Scientist: An arginine on a strand, with two more arginines nearby, marks this site on the target, the ferredoxin subunit of a non-heme iron oxygenase from Gammaproteobacteria.

The target is: MTSKTPGKKPAEPLGEFTRFCPLADVPAGTRKALKMGDSWVLVINANDRLFAVAGLCSHQAKPLLNGRVRNCRITCPVHGARFDLATGEALDLPATKPIATYDLRVVDGWIEVCL

The starting 94-residue minibinder is: MERFEVSDEKKIEKVLELIEEIKKYKPKGFTKENIRKIFQKAIKEGGVSYINIDEEDLQIILEFKDGSVDIFEIESDHEKEIKKIFKKIKKVLQ

Predicted starting complex, target first:
Amino acid sequence: MTSKTPGKKPAEPLGEFTRFCPLADVPAGTRKALKMGDSWVLVINANDRLFAVAGLCSHQAKPLLNGRVRNCRITCPVHGARFDLATGEALDLPATKPIATYDLRVVDGWIEVCL
Amino acid sequence: MERFEVSDEKKIEKVLELIEEIKKYKPKGFTKENIRKIFQKAIKEGGVSYINIDEEDLQIILEFKDGSVDIFEIESDHEKEIKKIFKKIKKVLQ
């Protein structure tokens, strides 16, 4: 299954895809966080749609990993700001900057992420 | 949120029975997956060190020995009933 995610802006994605985990490890209704290099990456399976986003909120770099997910939006558990999982856009104050989104694909049963 | 070390197989079997009860309340977002099987696989095969139970946000969070984290979030129109199940899970793990 190939999930559609927003590409990096404004240019085409240029990075390499790195294996994140097997698709079977992130069934619908779950999410998995993994530290890739120096960055936490959060992969979310919301109603069989896969999203890859930054694991830290853009407001004061607080953890986003355990934020509540509803309607393909994640709420920062520290400050309550919501972010759109498809675009990374901040939807509520105090957050004004988007979180990063990453290109994601499924190849040979593995979720791969391009940072 | 309360954090529990995974060390007792009998406690884990009781937790899995309680997770099965969640299905009675038709949690959203779990279309084809068996919730109990997902947790059972993760705990028995995945190297889980800690289980975190967050009844306010209806999350079960699995910390693995390799540093990765799985989060299982329950969305349902029956949150009060599911919170009662989460409280029972916490008592079993204590």

Colleague: Every structure and binding outcome here is computed, with no measurement behind it. The binder's third strand pairs with the target's backbone at Arg31 and Ala33, while its second helix rests against target Pro27.

Scientist: Would M1K+E73A be a step backward for this binder?

Colleague: Yes, predicted binding worsens sharply. Binder Glu73, on the third strand, forms salt bridges with target Arg31 and Arg70, which alanine cannot do. Binder Met1 only grazes target Asn66. The variant has no reliable placement, so blaming the lost carboxylate is an inference.

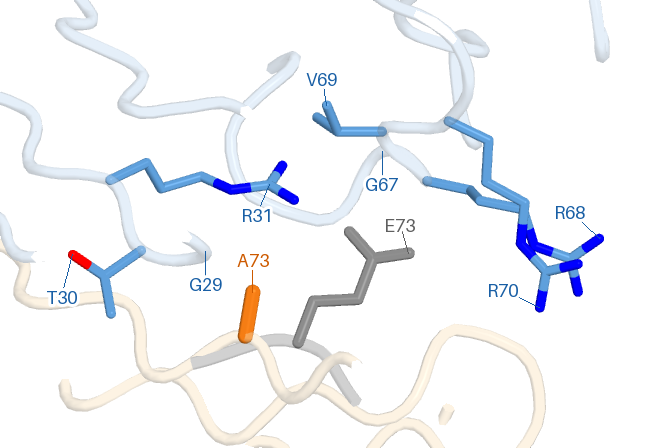
E73A near target Arg31 and Arg70, with the old side chain gray, the new one orange and target residues blue. These views use one predicted model apiece and draw its polar contacts as dashes; a bond that most other predictions lack is treated as absent in the text.

Scientist: Is E45T+D70Q harmful or helpful to the complex?

Colleague: Very helpful, by prediction, and this becomes the parent. Binder position 70 trades a salt bridge with target Lys32 for a hydrogen bond to target Asp25's backbone, and binder Glu73 gains a backbone bond with target Gly29. The strands may pair more fully. Binder position 45, in the second helix, makes no steady contact either way, but neither mutation is tested alone.

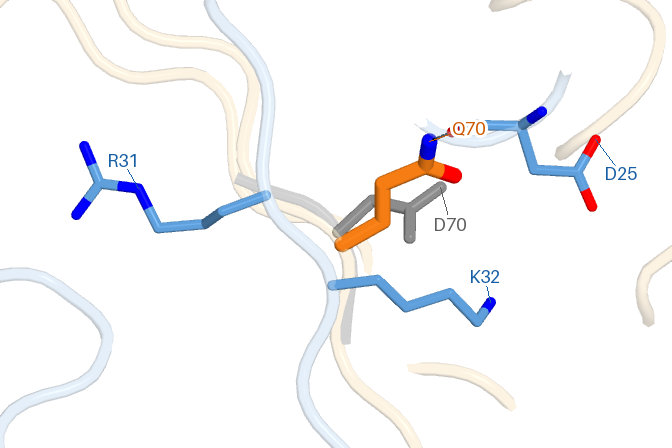
D70Q with target Asp25, Arg31 and Lys32.

Scientist: What would you expect from V48K+E75F?

Colleague: Expect weaker binding, likely. Binder loop position 48 stays off the target, while Phe75 lies against target Arg70 as the glutamate does. Removing an acid and adding a lysine may suit this arginine-rich surface poorly.

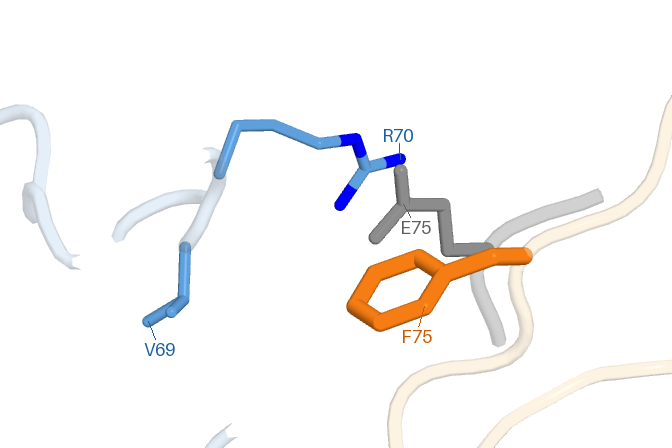
E75F beside target Val69 and Arg70.

Scientist: Might the Q70D+E73Y variant bind more poorly?

Colleague: Yes, much poorer binding is expected, with no dependable docking arrangement. It removes the glutamine that bonds to target Asp25 and puts a bulky, neutral ring where the parent's acid meets the target's arginines. Either could contribute.

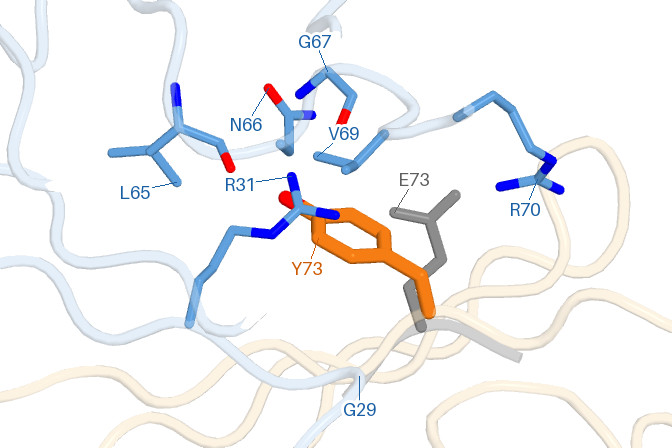
E73Y laid onto the parent's pose, near target Arg31, Val69 and Arg70.

Scientist: Would G29I+K32R set the binder back?

Colleague: No, the prediction is more like standing still, and the parent stays. The binder's new loop Ile29 packs against target Ala28 and Gly29, which the glycine only brushes, but this brings no evident benefit. Binder helix position 32 has no lasting contact with either side chain.

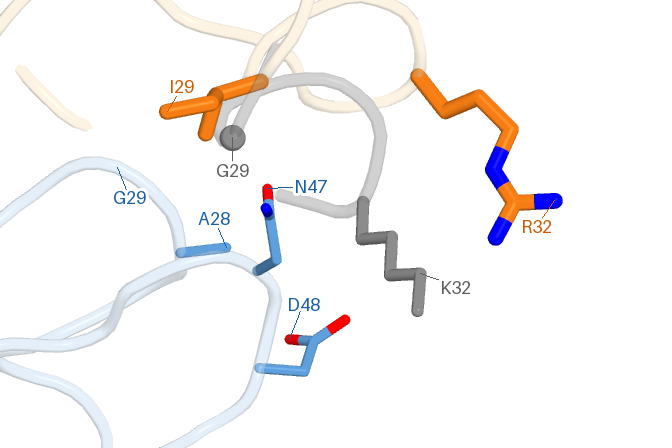
G29I+K32R with target Ala28, Gly29, Asn47 and Asp48.

Scientist: Does V69I+E73P help or harm the complex?

Colleague: It harms predicted binding greatly. Binder Ile69 keeps its backbone bond to target Ala33 and reaches target Trp40. Binder Pro73, however, merely rests on target Gly29, losing the backbone bond and salt bridges, as fits a residue without an amide hydrogen or charge. Packing on target Pro27, Leu34 and Asn66 also suffers.

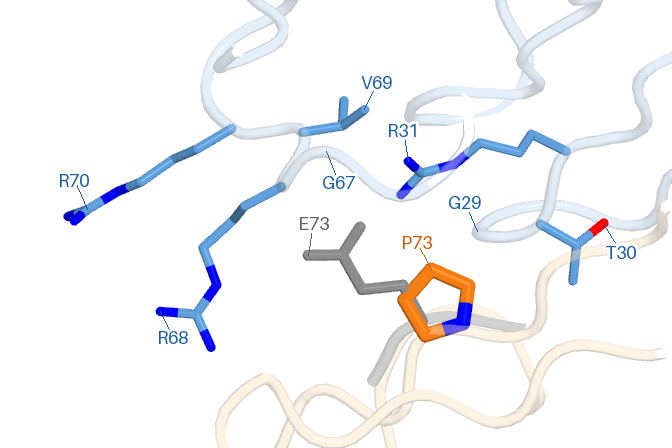
E73P near target Gly29, Arg31 and Arg70.

Scientist: What should happen with E33L+E73S?

Colleague: Expect far weaker binding. In the parent, helix residue Glu33 touches target Pro27, and serine at binder position 73 is probably too short and neutral to hold the target's arginines. The variant's placement is too uncertain to describe new contacts.

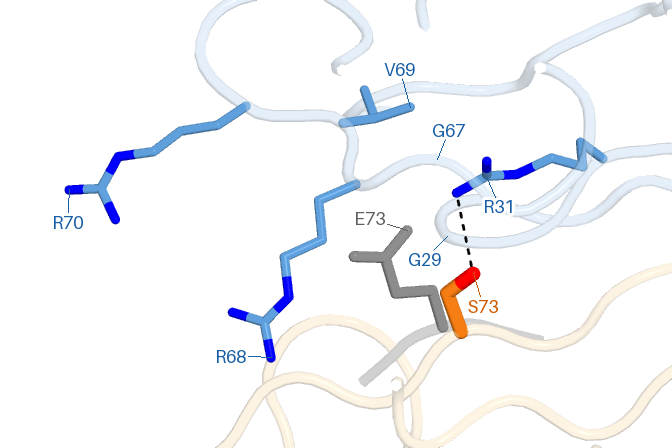
E73S near target Arg31, Arg68 and Arg70.

Scientist: Might I38M+E73W be expected to bind less well?

Colleague: Yes, poorer binding is expected. Binder Met38 preserves the helix's packing on target Pro27. Binder Trp73 keeps the backbone bond and spreads over target residues including Arg31, Ile44, Ala46 and Val69, while binder Asp57 gains a salt bridge with target Arg68. These gains may partly offset the glutamate's lost salt bridges.

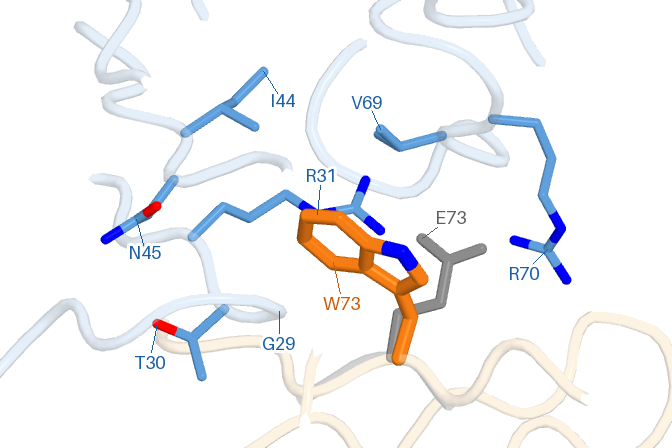
E73W with target Arg31, Ile44 and Val69.

Scientist: Would Q70L+E73G be a step backward?

Colleague: Yes, a large one in predicted binding. Binder Leu70 leans on target Lys32 instead of bonding to target Asp25. Binder Gly73 retains only the backbone bond with target Gly29, suggesting that strand pairing cannot replace polar side-chain contacts.

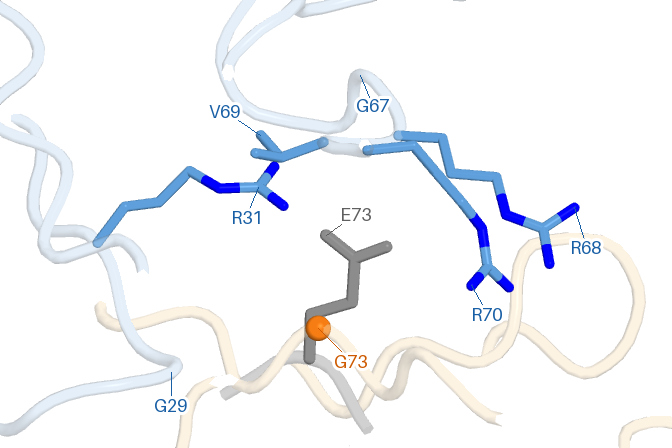
E73G near target Gly29, Arg31 and Arg70.

Scientist: Is F30N+I61H harmful or helpful?

Colleague: Harmful, as modelled. The binder's loop Phe30 covers target Gly29 and Thr30, whereas asparagine touches target Ala28. Binder His61, on the second strand, packs more closely on target Asn66, and binder Glu56 and Asp57 engage target Arg68. Losing hydrophobic side chains may outweigh those gains, perhaps partly by loosening the binder's fold.

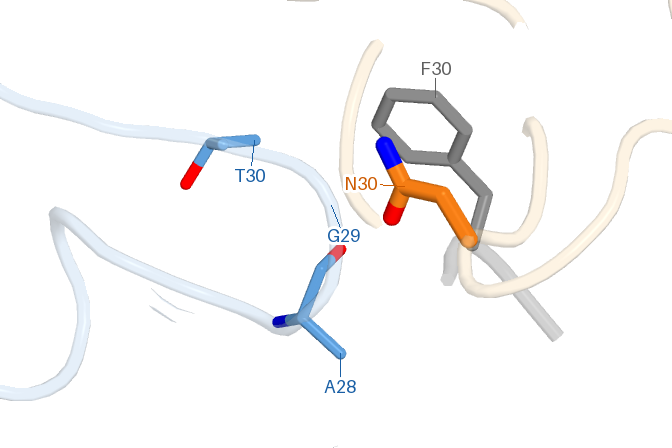
F30N beside target Ala28, Gly29 and Thr30.

Scientist: What would you expect if D57N+E73F were applied?

Colleague: Expect much weaker binding. The binder's loop Asn57 settles against target Arg68, and its Phe73 covers the same patch as tryptophan. Both mutations remove an acid near the target's arginines, and the added packing apparently cannot compensate.

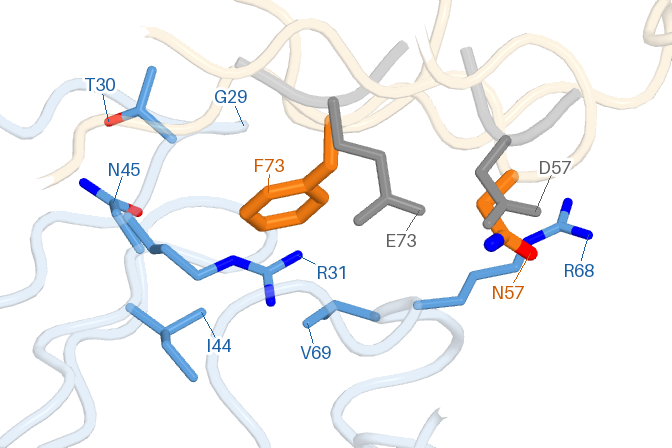
D57N+E73F with target Arg31, Ile44 and Arg68.

Scientist: Might S68G+E73N bind more poorly?

Colleague: Yes, far poorer binding is predicted, and no trustworthy pose emerges. Glycine removes the third-strand serine side chain that sits by target Leu34. Asparagine can form hydrogen bonds but lacks glutamate's reach and charge, so polarity alone may be insufficient at binder position 73.

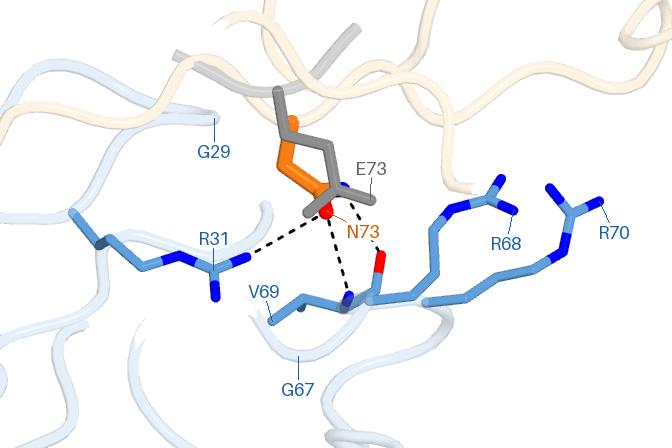
E73N near target Arg31, Val69 and Arg70.

Scientist: Would I38F+E73G lose ground?

Colleague: Yes, computed binding falls steeply, without a convincing placement. Glycine again removes the acid facing the target's arginines. The earlier Gly73 variant still docks, so phenylalanine may fit poorly against target Pro27, though those variants also differ at binder position 70.

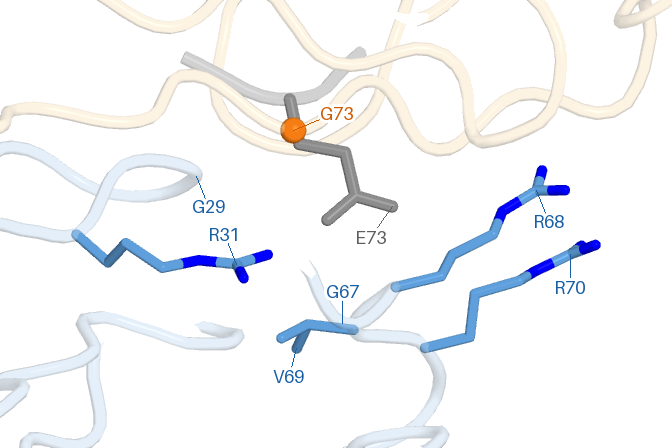
E73G with target Arg31, Arg68 and Arg70.

Scientist: Is I71W+E73D good or bad for the complex?

Colleague: Very bad for predicted binding. Binder Trp71 keeps its strand pairing and extends its packing to target Ala33 and Leu42. Binder Asp73 still bridges to target Arg31 but loses the links to target Arg70 and Val69. Glutamate's extra length probably matters, although the bulky tryptophan could carry its own cost.

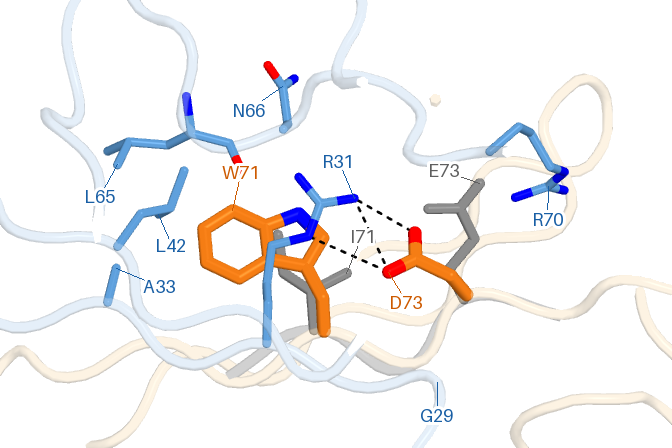
I71W+E73D with target Arg31, Leu42, Leu65 and Arg70.

Scientist: What do you expect of D57S+F64W?

Colleague: Expect stronger binding, probably, and this becomes the parent. Binder Ser57 only skims target Arg68, as the aspartate does, and second-strand Trp64 loses a faint contact with target Lys32. Binder Asn34 gains packing on target Pro27, while binder Phe30 leaves target Thr30. These contacts don't readily explain the gain.

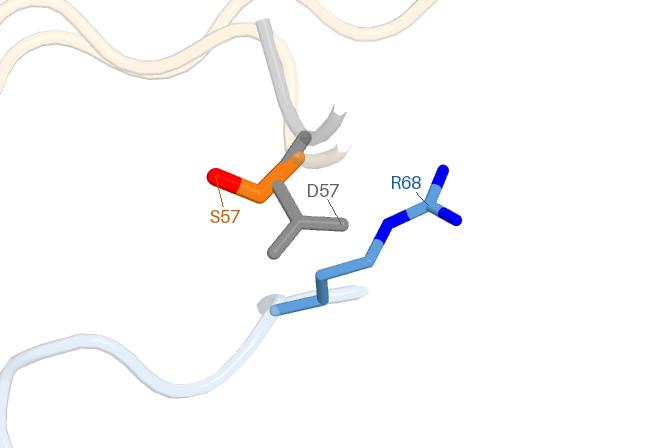
D57S beside target Arg68.

Scientist: Might I38N+S57D weaken binding?

Colleague: Yes, much weaker binding is expected. Binder Asn38 hardly reaches target Pro27, where isoleucine packs, although binder Asp57 forms a salt bridge with target Arg68. A polar amide is plausibly a poor partner for proline's nonpolar ring.

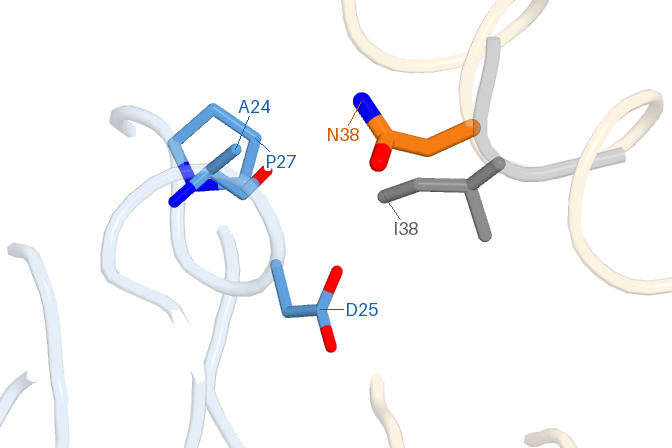
I38N with target Ala24, Asp25 and Pro27.

Scientist: Would I38N+H78N be a step backward?

Colleague: Yes, predicted binding worsens. Here binder Asn38 does pack against target Pro27, but binder Asn34 loses that contact, and binder Lys41 loses its salt bridge with target Asp25. Binder loop position 78 has no steady contact before or after, so a less well seated helix seems the likelier cause.

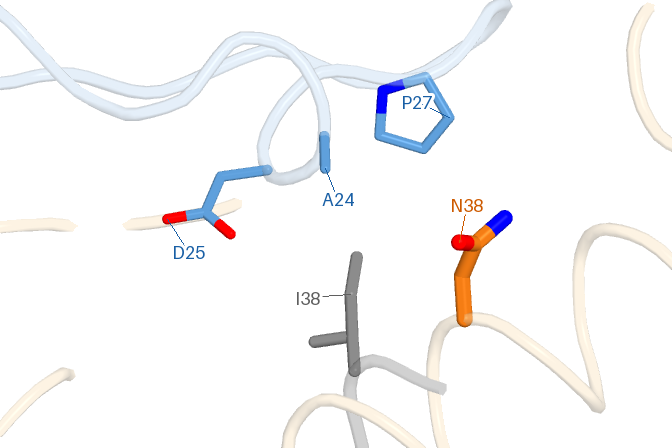
I38N near target Asp25 and Pro27.

Scientist: Is I38N+Q40L harmful or helpful?

Colleague: Very harmful, by prediction. Binder Asn38 again touches target Pro27, and the same neighbouring helix contacts disappear. Binder position 40 stays clear of the target, so the contacts leave the larger drop unexplained. The shared I38N is the natural suspect, though it never appears alone.

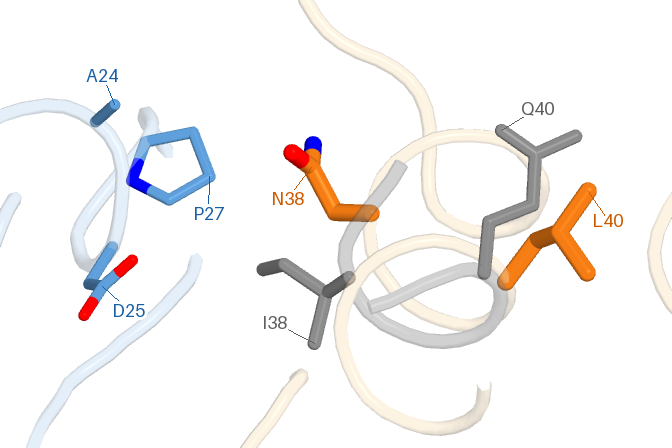
I38N+Q40L with target Ala24, Asp25 and Pro27.

Scientist: What would you expect from K41E+E75Y?

Colleague: Expect weaker binding, likely. Reversing the charge at binder position 41 removes the salt bridge with target Asp25 and may add repulsion. Binder Tyr75 still lies against target Arg70, but without a complementary charge. Their separate effects are unknown.

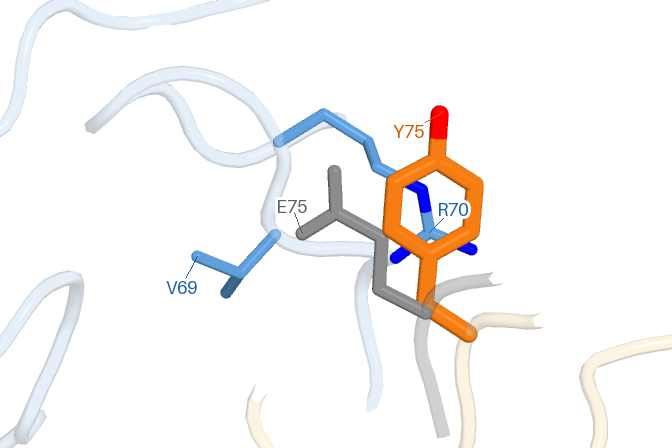
E75Y beside target Val69 and Arg70.

Scientist: Which design comes out best overall?

Colleague: The one carrying E45T+D57S+F64W+D70Q, predicted to bind far better than the start, with a confidently modelled interface.

Its sequence is: MERFEVSDEKKIEKVLELIEEIKKYKPKGFTKENIRKIFQKAIKTGGVSYINIDEESLQIILEWKDGSVQIFEIESDHEKEIKKIFKKIKKVLQ

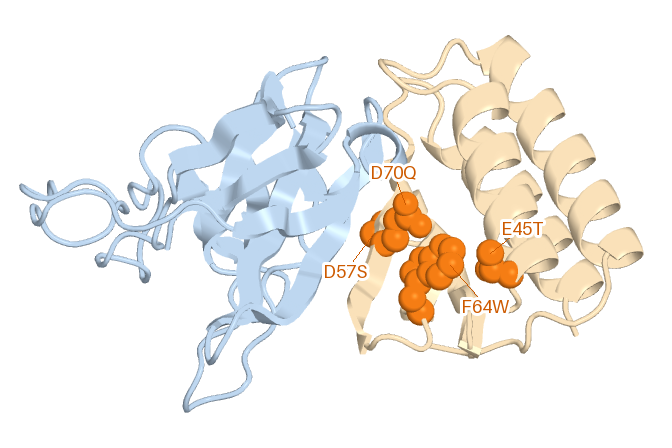
The final complex, with the target pale blue, the binder pale orange and side chains that differ from the start as orange spheres.

Scientist: So what does this target want from a binder?

Colleague: The predictions favor a strand whose positions 69, 71 and 73 pair with the backbone of target Ala33, Arg31 and Gly29. Along it, binder Ile71 packs against target Arg31, Leu65 and Asn66, and binder Phe72 against target Thr30. Above all they favor binder Glu73, with the charge and length to reach target Arg31 and Arg70. Every variant replacing it fares worse, though each carries a second mutation. Binder Glu75 and Glu79 add acids beside target Arg70, with Glu79 also bridging to target Arg68.

Elsewhere, the favored design sets nonpolar Ile38 against target Pro27, Lys41 by the acid of target Asp25, Gln70 at that residue's backbone, and Gln59 on target Asn66. The predictions argue against asparagine at binder position 38 and against trading the interface's charged residues for aromatic ones, even where a ring makes broader contact.